Interviewer: A tryptophan on a strand of the target stands out at this site. The target is a DUF4258 domain-containing protein from Actinomycetota, possibly just one domain of it.

Its sequence is: MESEPIILDSAHRHGVTDAAMLHALRYPVRHFVQDDAMTMFIGPDETGILVEVGVIEWHGVIAIAHAMRPARSKYLR

The starting nanobody is: QVQLVESGGGLVQAGGSLRLSCAASGSDHSIEAGGWYRQAPGKQRELVAAIIADVWTKYADSVKGRFTLSRDNAKNTVYLQMNSLKPEDTAVYYCNVFAGGFYWGQGTQVTVSS

The two are predicted to dock like this:
């Protein structure tokens, strides 16, 4: 919301920049709960490429735990 | 398969100390968020302490200054150091972690005698 999410080391595994993750979270085009805990957001980065961003909530704090650019096609159906 | 191994519980006299451990095995992921919860008989489970990475911690008011939560990445383990224990701390303590997914420990009994 007003505070920026914590970006975990695991979110950097696939080389997505912090800016791309945050842009996709600001302007999501879809989202869904994966398993029982992670919410996956799909949205564009600053250049319009769709990025998938996985988010967890831990005691009221939002953390980004996953990101891939471009978003995997299985999440676009 | 990810397994959590909890240890360090037991019986201790009031004023004593215990150190709980929760180690994750079988995961491709480090523990990046973790916490300890406790449940005494007839009560609801309550948060004791929580941590995200090395940047955020939270403690229940009843344990502040007495309990310290820490994380050891090399051992993929979270610890709860419990000092100045009181009979009111008696409970089953459960760890809960995020390590590529969310996992709960089986619980360990802590009993503090007066």
């Amino acid at each position: 919301m007003e505070s920026e999410p914590i970006i975990l080391d695991s979110a950097h595994r696939h080389g997505v920049t912090d800016a791309a993750m945050l842009h996709a979270l600001r302007y999501p085009v879809r989202h869904f709960v994966q398993d029982d805990a992670m919410t996956m957001f799909i949205g564009p980065d600053e250049t319009g490429i769709l990025v998938e961003v996985g988010v967890i909530e831990w005691h009221g704090v939002i953390a980004i735990a996953h990101a891939m650019r471009p978003a995997r096609s299985k999440y676009l159906r | 398969q990810v397994q959590l191994v909890e240890s360090g519980g037991g019986l201790v006299q009031a004023g004593g100390s215990l150190r709980l451990s929760c180690a994750a095995s079988g995961s491709d992921h480090s523990i990046e968020a973790g916490g300890w919860y406790r449940q005494a008989p007839g009560k609801q489970r309550e948060l004791v302490a929580a941590i995200i990475a090395d940047v955020w911690t939270k403690y229940a008011d009843s344990v502040k200054g007495r309990f310290t939560l820490s994380r050891d990445n090399a051992k993929n383990t979270v610890y709860l150091q419990m000092n100045s224990l009181k009979p009111e701390d008696t409970a089953v303590y459960y760890c809960n972690v995020f390590a590529g997914g969310f996992y709960w420990g089986q619980g360990t009994q802590v009993t503090v005698s007066s």

How do they meet?

Designer: That tryptophan is W58, numbering sequentially along each chain, and all the binder's CDR loops touch it. Around it lie the target's hydrophobic I6, L8, I56 and V61. The target's H59 meets the binder's framework Y37 and L47, while its helical D9, S10 and R13 face CDR1. All structures and binding effects here are computed, not measured, and may be mistaken.

Interviewer: With that design as the baseline, what does I52->R in CDR2 do?

Designer: It is predicted to be severely deleterious. The binder's I52 rests against the target's I6, W58 and V61, and with arginine no reliable binding arrangement emerges. A long, charged side chain probably suits that greasy patch poorly.

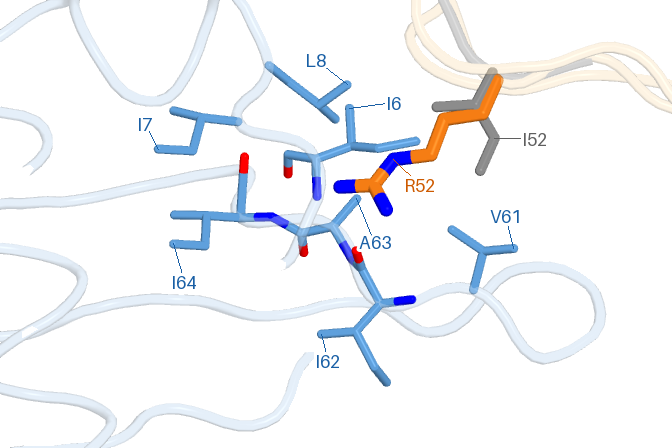
I52->R laid onto the earlier pose near target I6, L8 and V61, with the old side chain gray, the new orange and target residues blue. Here and below, any dashes link polar atoms that lie close in one sampled model; the text counts only contacts that most of the models share.

Interviewer: And W56->F, also in CDR2?

Designer: That is predicted to be neutral, so the baseline stays. Phenylalanine touches the target's V61 as tryptophan does, while the binder's I52 shifts from target I6 to L8. The smaller ring seems sufficient.

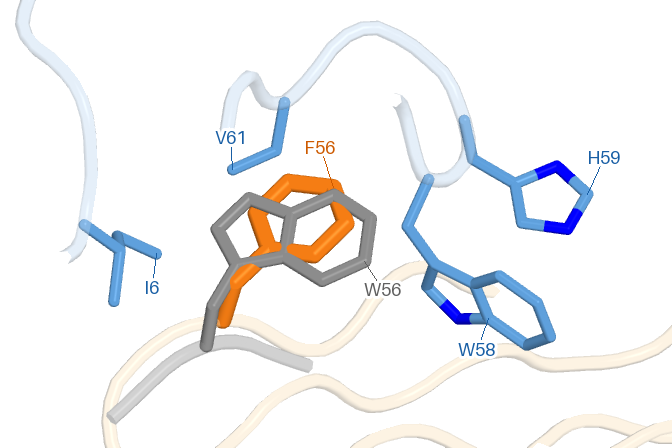
W56->F beside target I6, W58, H59 and V61.

Interviewer: How about D28->E in CDR1 together with I52->H?

Designer: The pair is predicted to be very damaging, and the complex cannot be placed with confidence. The binder's D28 only grazes target R13, so I suspect the polar histidine replacing I52 in the hydrophobic patch, although neither mutation is isolated.

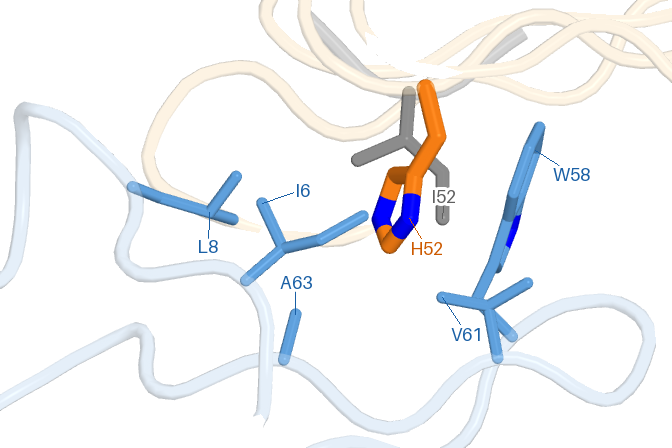
I52->H among target I6, L8, W58 and V61.

Interviewer: What happens with F98->I in CDR3?

Designer: It is predicted to bind far more weakly. The binder's F98 spans the target's L8, M38, I56 and A65, whereas isoleucine yields no trustworthy pose. Being hydrophobic is apparently not enough; this surface may need a broad ring.

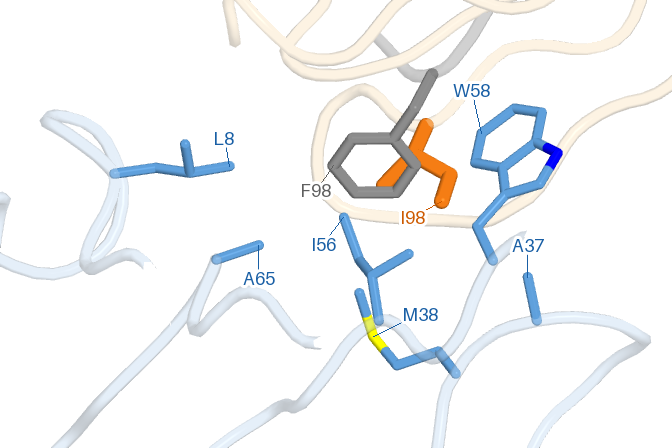
F98->I with target L8, M38, I56 and A65.

Interviewer: And A50->N in CDR2?

Designer: The modelled interface deteriorates. Like alanine, asparagine touches target H59, and it adds packing and a hydrogen bond with target W58. But the binder's G34 loses its backbone hydrogen bond to W58, and its L47 leaves H59. The larger side chain may crowd its neighbours.

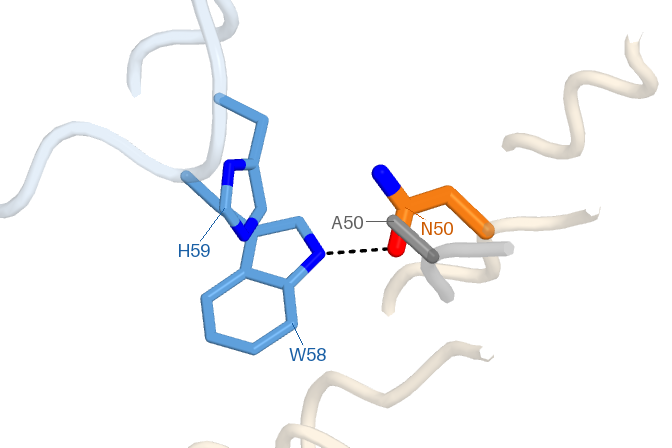
A50->N next to target W58 and H59.

Interviewer: What about W56->E with F102->V in CDR3?

Designer: Together they are predicted to be tolerated, with no real gain. Glutamate gives up the contact with target V61. Valine only brushes target D36 and W58, where phenylalanine lies against A37, I56 and W58. The binder's F98 now reaches W58, perhaps compensating. Neither replaced ring looks essential.

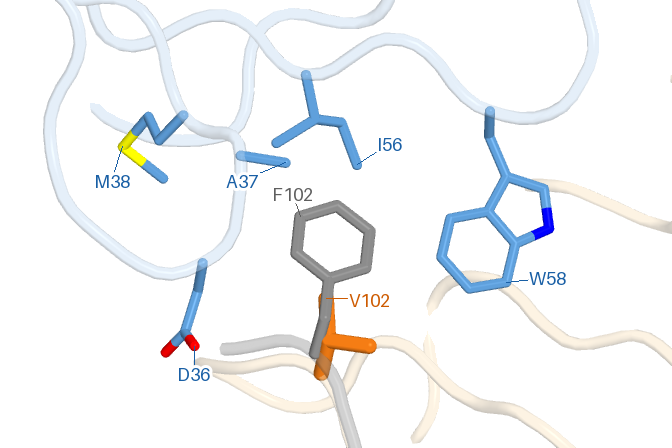
F102->V near target D36, A37, I56 and W58.

Interviewer: How does F98->W fare?

Designer: It is predicted to be beneficial and becomes the baseline. Tryptophan keeps phenylalanine's contacts with target M38, I56 and A65, and drops L8. With no new partner, the contacts alone do not explain the gain. A wider ring may cover the surface better, which would also fit the isoleucine result.

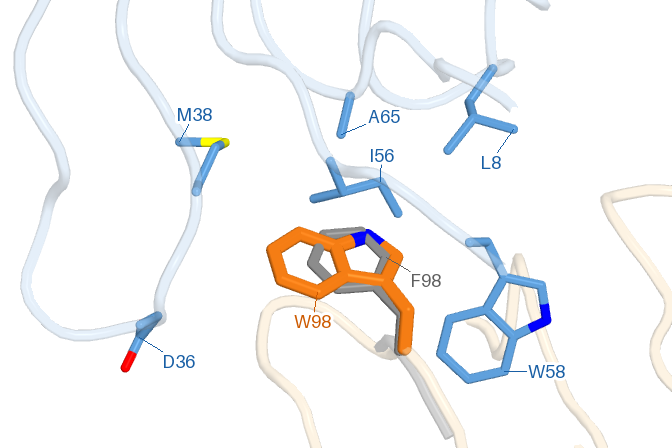
F98->W with target L8, M38, I56 and A65.

Interviewer: On that baseline, what do A33->L in CDR1 and A50->M do?

Designer: The design is far inferior by the score. Both residues reach further: leucine adds target L8 to W58, and methionine adds target W58 to H59. The binder's N96 also gains a hydrogen bond to W58. Yet its G34 loses the backbone bond, L47 leaves target H59 and V55 leaves target I6. Extra bulk may wedge the surfaces apart, though I cannot apportion the blame.

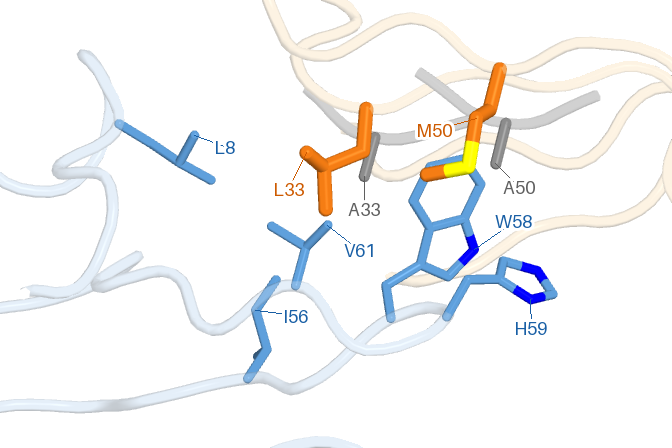
A33->L and A50->M around target L8, W58 and H59.

Interviewer: And G34->W in CDR1?

Designer: It is predicted to bind more weakly. The backbone hydrogen bond to target W58 survives, but the big ring finds no packing of its own on the target. The binder's E32 loses its grip on the target's S10 side chain, and F102 loses target I56. Accommodating so much bulk probably displaces the loops.

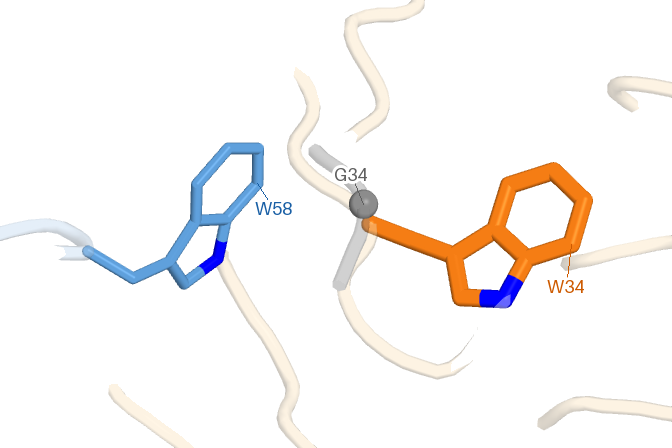
G34->W beside target W58.

Interviewer: What of A53->K with V55->I, both in CDR2?

Designer: The combination is predicted to be neutral and is not kept. Alanine scarcely reaches target L8, while lysine lies against it, hydrogen-bonds to the target's I7 backbone and forms a salt bridge with its D9. Isoleucine retains valine's contact with target I6. Exposed polar contacts may only repay the cost of shedding water.

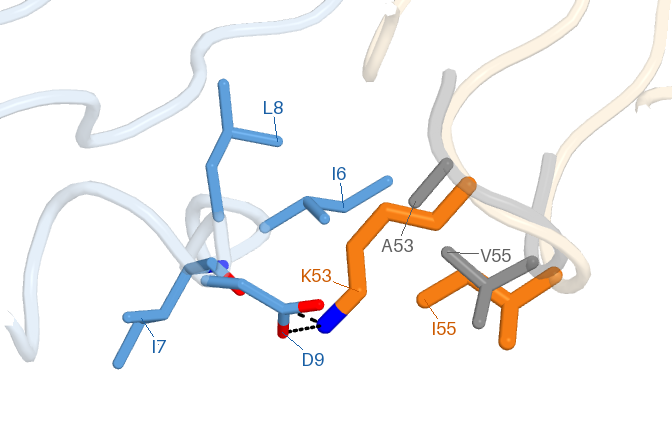
A53->K and V55->I along target I6, I7, L8 and D9.

Interviewer: And V55->L alone?

Designer: The modelled interface is essentially unchanged. Leucine meets target I6 just as valine does, so a longer side chain seems to add nothing.

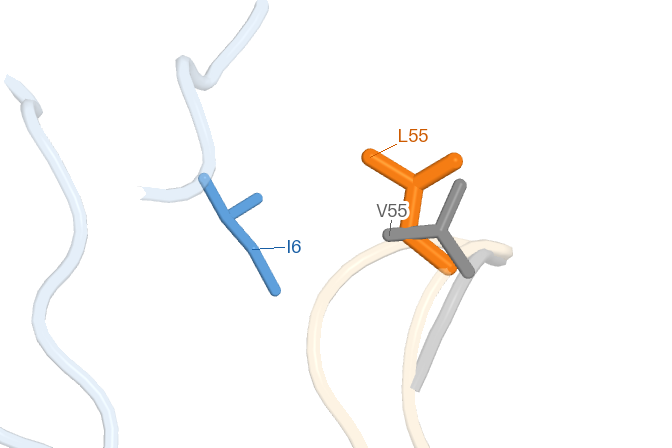
V55->L next to target I6.

Interviewer: What about E32->P in CDR1 with I52->M?

Designer: That is predicted to be strongly deleterious, with no dependable pose. The binder's E32 touches target L8 and hydrogen-bonds to the backbone of D9 and S10 and to S10 itself, despite the nearby negative charge of D9. Proline cannot supply those side-chain bonds, and flexible methionine may fit the hydrophobic patch less well than branched isoleucine. Either could be responsible.

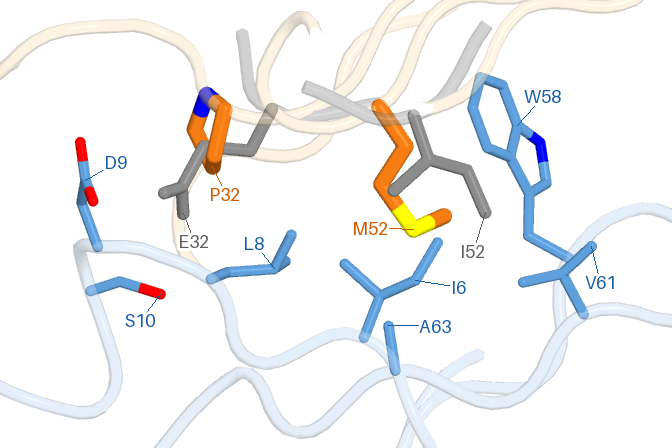
E32->P and I52->M with target I6, L8, D9, S10 and W58.

Interviewer: How does N96->W in CDR3 do?

Designer: It is predicted to be highly damaging. Tryptophan touches target W58, as asparagine does, but the binder loses G34's backbone bond to W58 and A50's contact with target H59. I infer that the ring is too large for this spot.

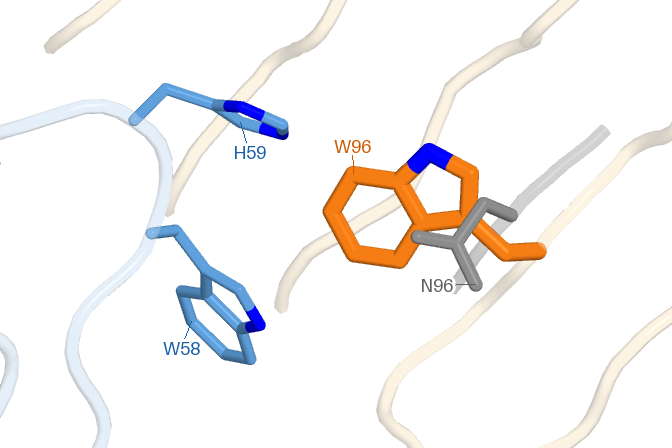
N96->W near target W58 and H59.

Interviewer: And N96->Q?

Designer: It is predicted to be advantageous, and joins W98 in the baseline. Glutamine keeps the packing against target W58 and adds a hydrogen bond, plausibly through its extra reach. The binder's A50 moves from target H59 to W58, and its W56 picks up H59. G34's backbone bond disappears here too, so that loss alone cannot explain the earlier setbacks.

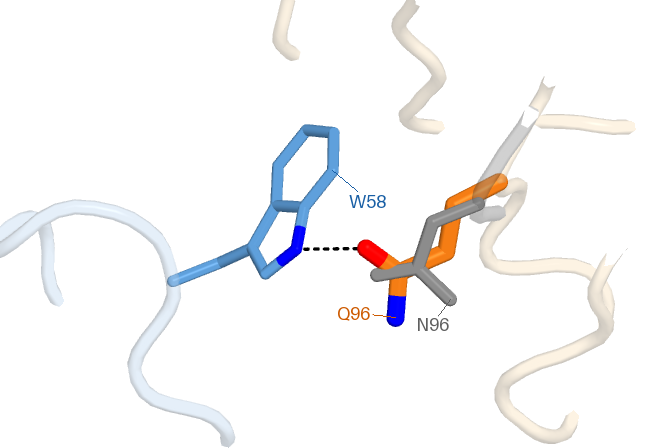
N96->Q beside target W58.

Interviewer: What does I52->G do from there?

Designer: The modelled interface deteriorates sharply. Glycine leaves only faint contact with target I6 and W58, and none with V61. The binder's V55 loses I6 and its Q96 loses W58, despite new contacts from A50, I51 and W56. Removing the side chain probably leaves a hollow and lets the interface slip.

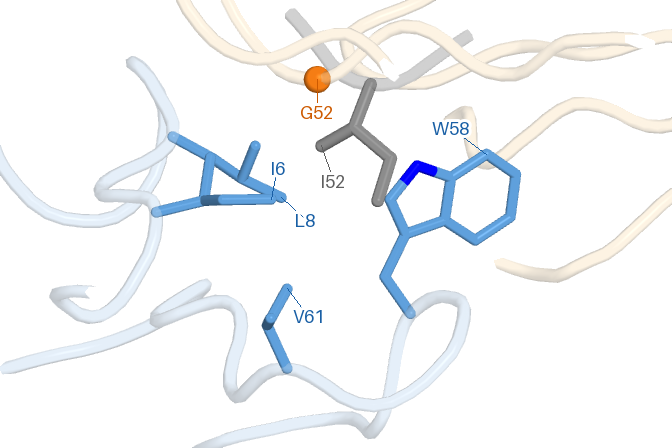
I52->G amid target I6, L8, W58 and V61.

Interviewer: And V55->A?

Designer: It is predicted to be tolerated, without displacing the baseline. Even alanine reaches target I6, so size appears to matter little here.

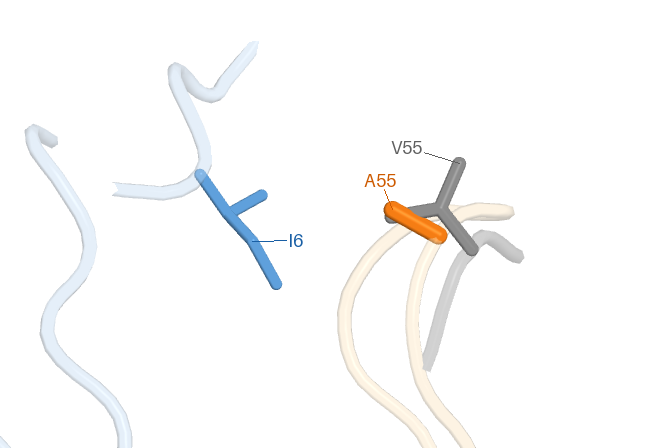
V55->A next to target I6.

Interviewer: What about S30->K in CDR1?

Designer: It is level with the baseline by the score and is not adopted. Neither serine nor lysine makes lasting contact with the target.

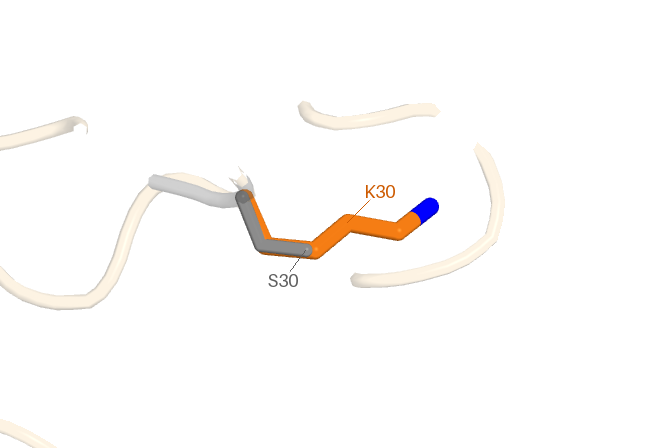
S30->K, with no target residue close enough to draw.

Interviewer: And S30->K combined with G34->N?

Designer: That design is predicted to bind more tightly, and both mutations are kept. Lysine still stays clear of the target, and asparagine, like glycine in this baseline, only skims target W58. Since S30->K alone is neutral, G34->N is the likely contributor, possibly in concert with it. The contacts do not show why; a modest side chain might steady the loop where tryptophan crowds it.

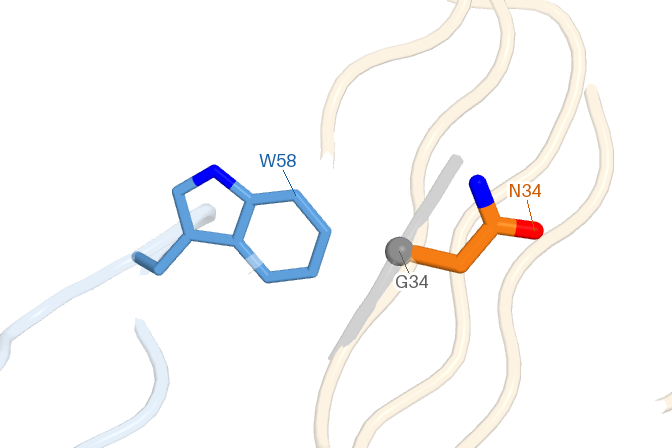
G34->N near target W58.

Interviewer: Which design is best overall?

Designer: That one, carrying S30->K, G34->N, N96->Q and F98->W. It is predicted to be far superior to the start, with a confidently modelled interface.

Its sequence is: QVQLVESGGGLVQAGGSLRLSCAASGSDHKIEANGWYRQAPGKQRELVAAIIADVWTKYADSVKGRFTLSRDNAKNTVYLQMNSLKPEDTAVYYCQVWAGGFYWGQGTQVTVSS

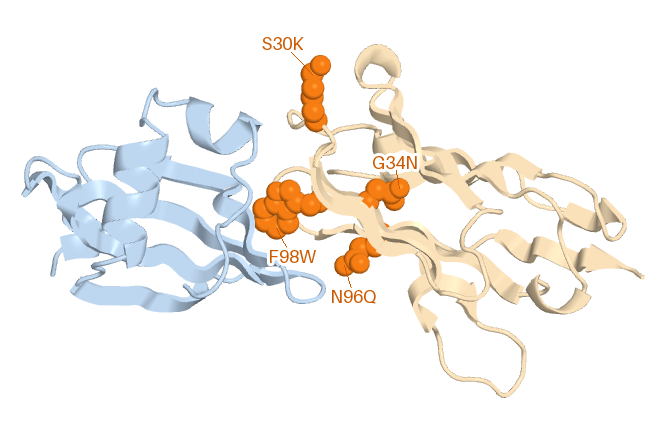
The final complex, with the target pale blue, the binder pale orange and side chains that differ from the start as orange spheres.

Interviewer: So what does this target want from a binder?

Designer: The predictions favor a close fit around its W58 and the neighbouring hydrophobic surface. On the binder, that means isoleucine at 52 against target I6, W58 and V61, a broad aromatic at 98, preferably tryptophan, over target I56 and A65, and glutamine at 96 hydrogen-bonding to W58. Asparagine appears to suit 34, and alanine remains the preferred choice at 33 and 50.

The best design also retains polar contacts from binder E32 to target D9 and S10, binder H29 to target R13, and binder Y37 to target H59, though none is tested alone. Binder positions 30, 53, 55, 56 and 102 look permissive.

The predictions disfavor arginine or glycine at 52, isoleucine at 98, and crowding near target W58, whether from tryptophan at 34 or 96 or from a larger residue at 50. An added hydrogen bond or salt bridge is no guarantee of a predicted gain.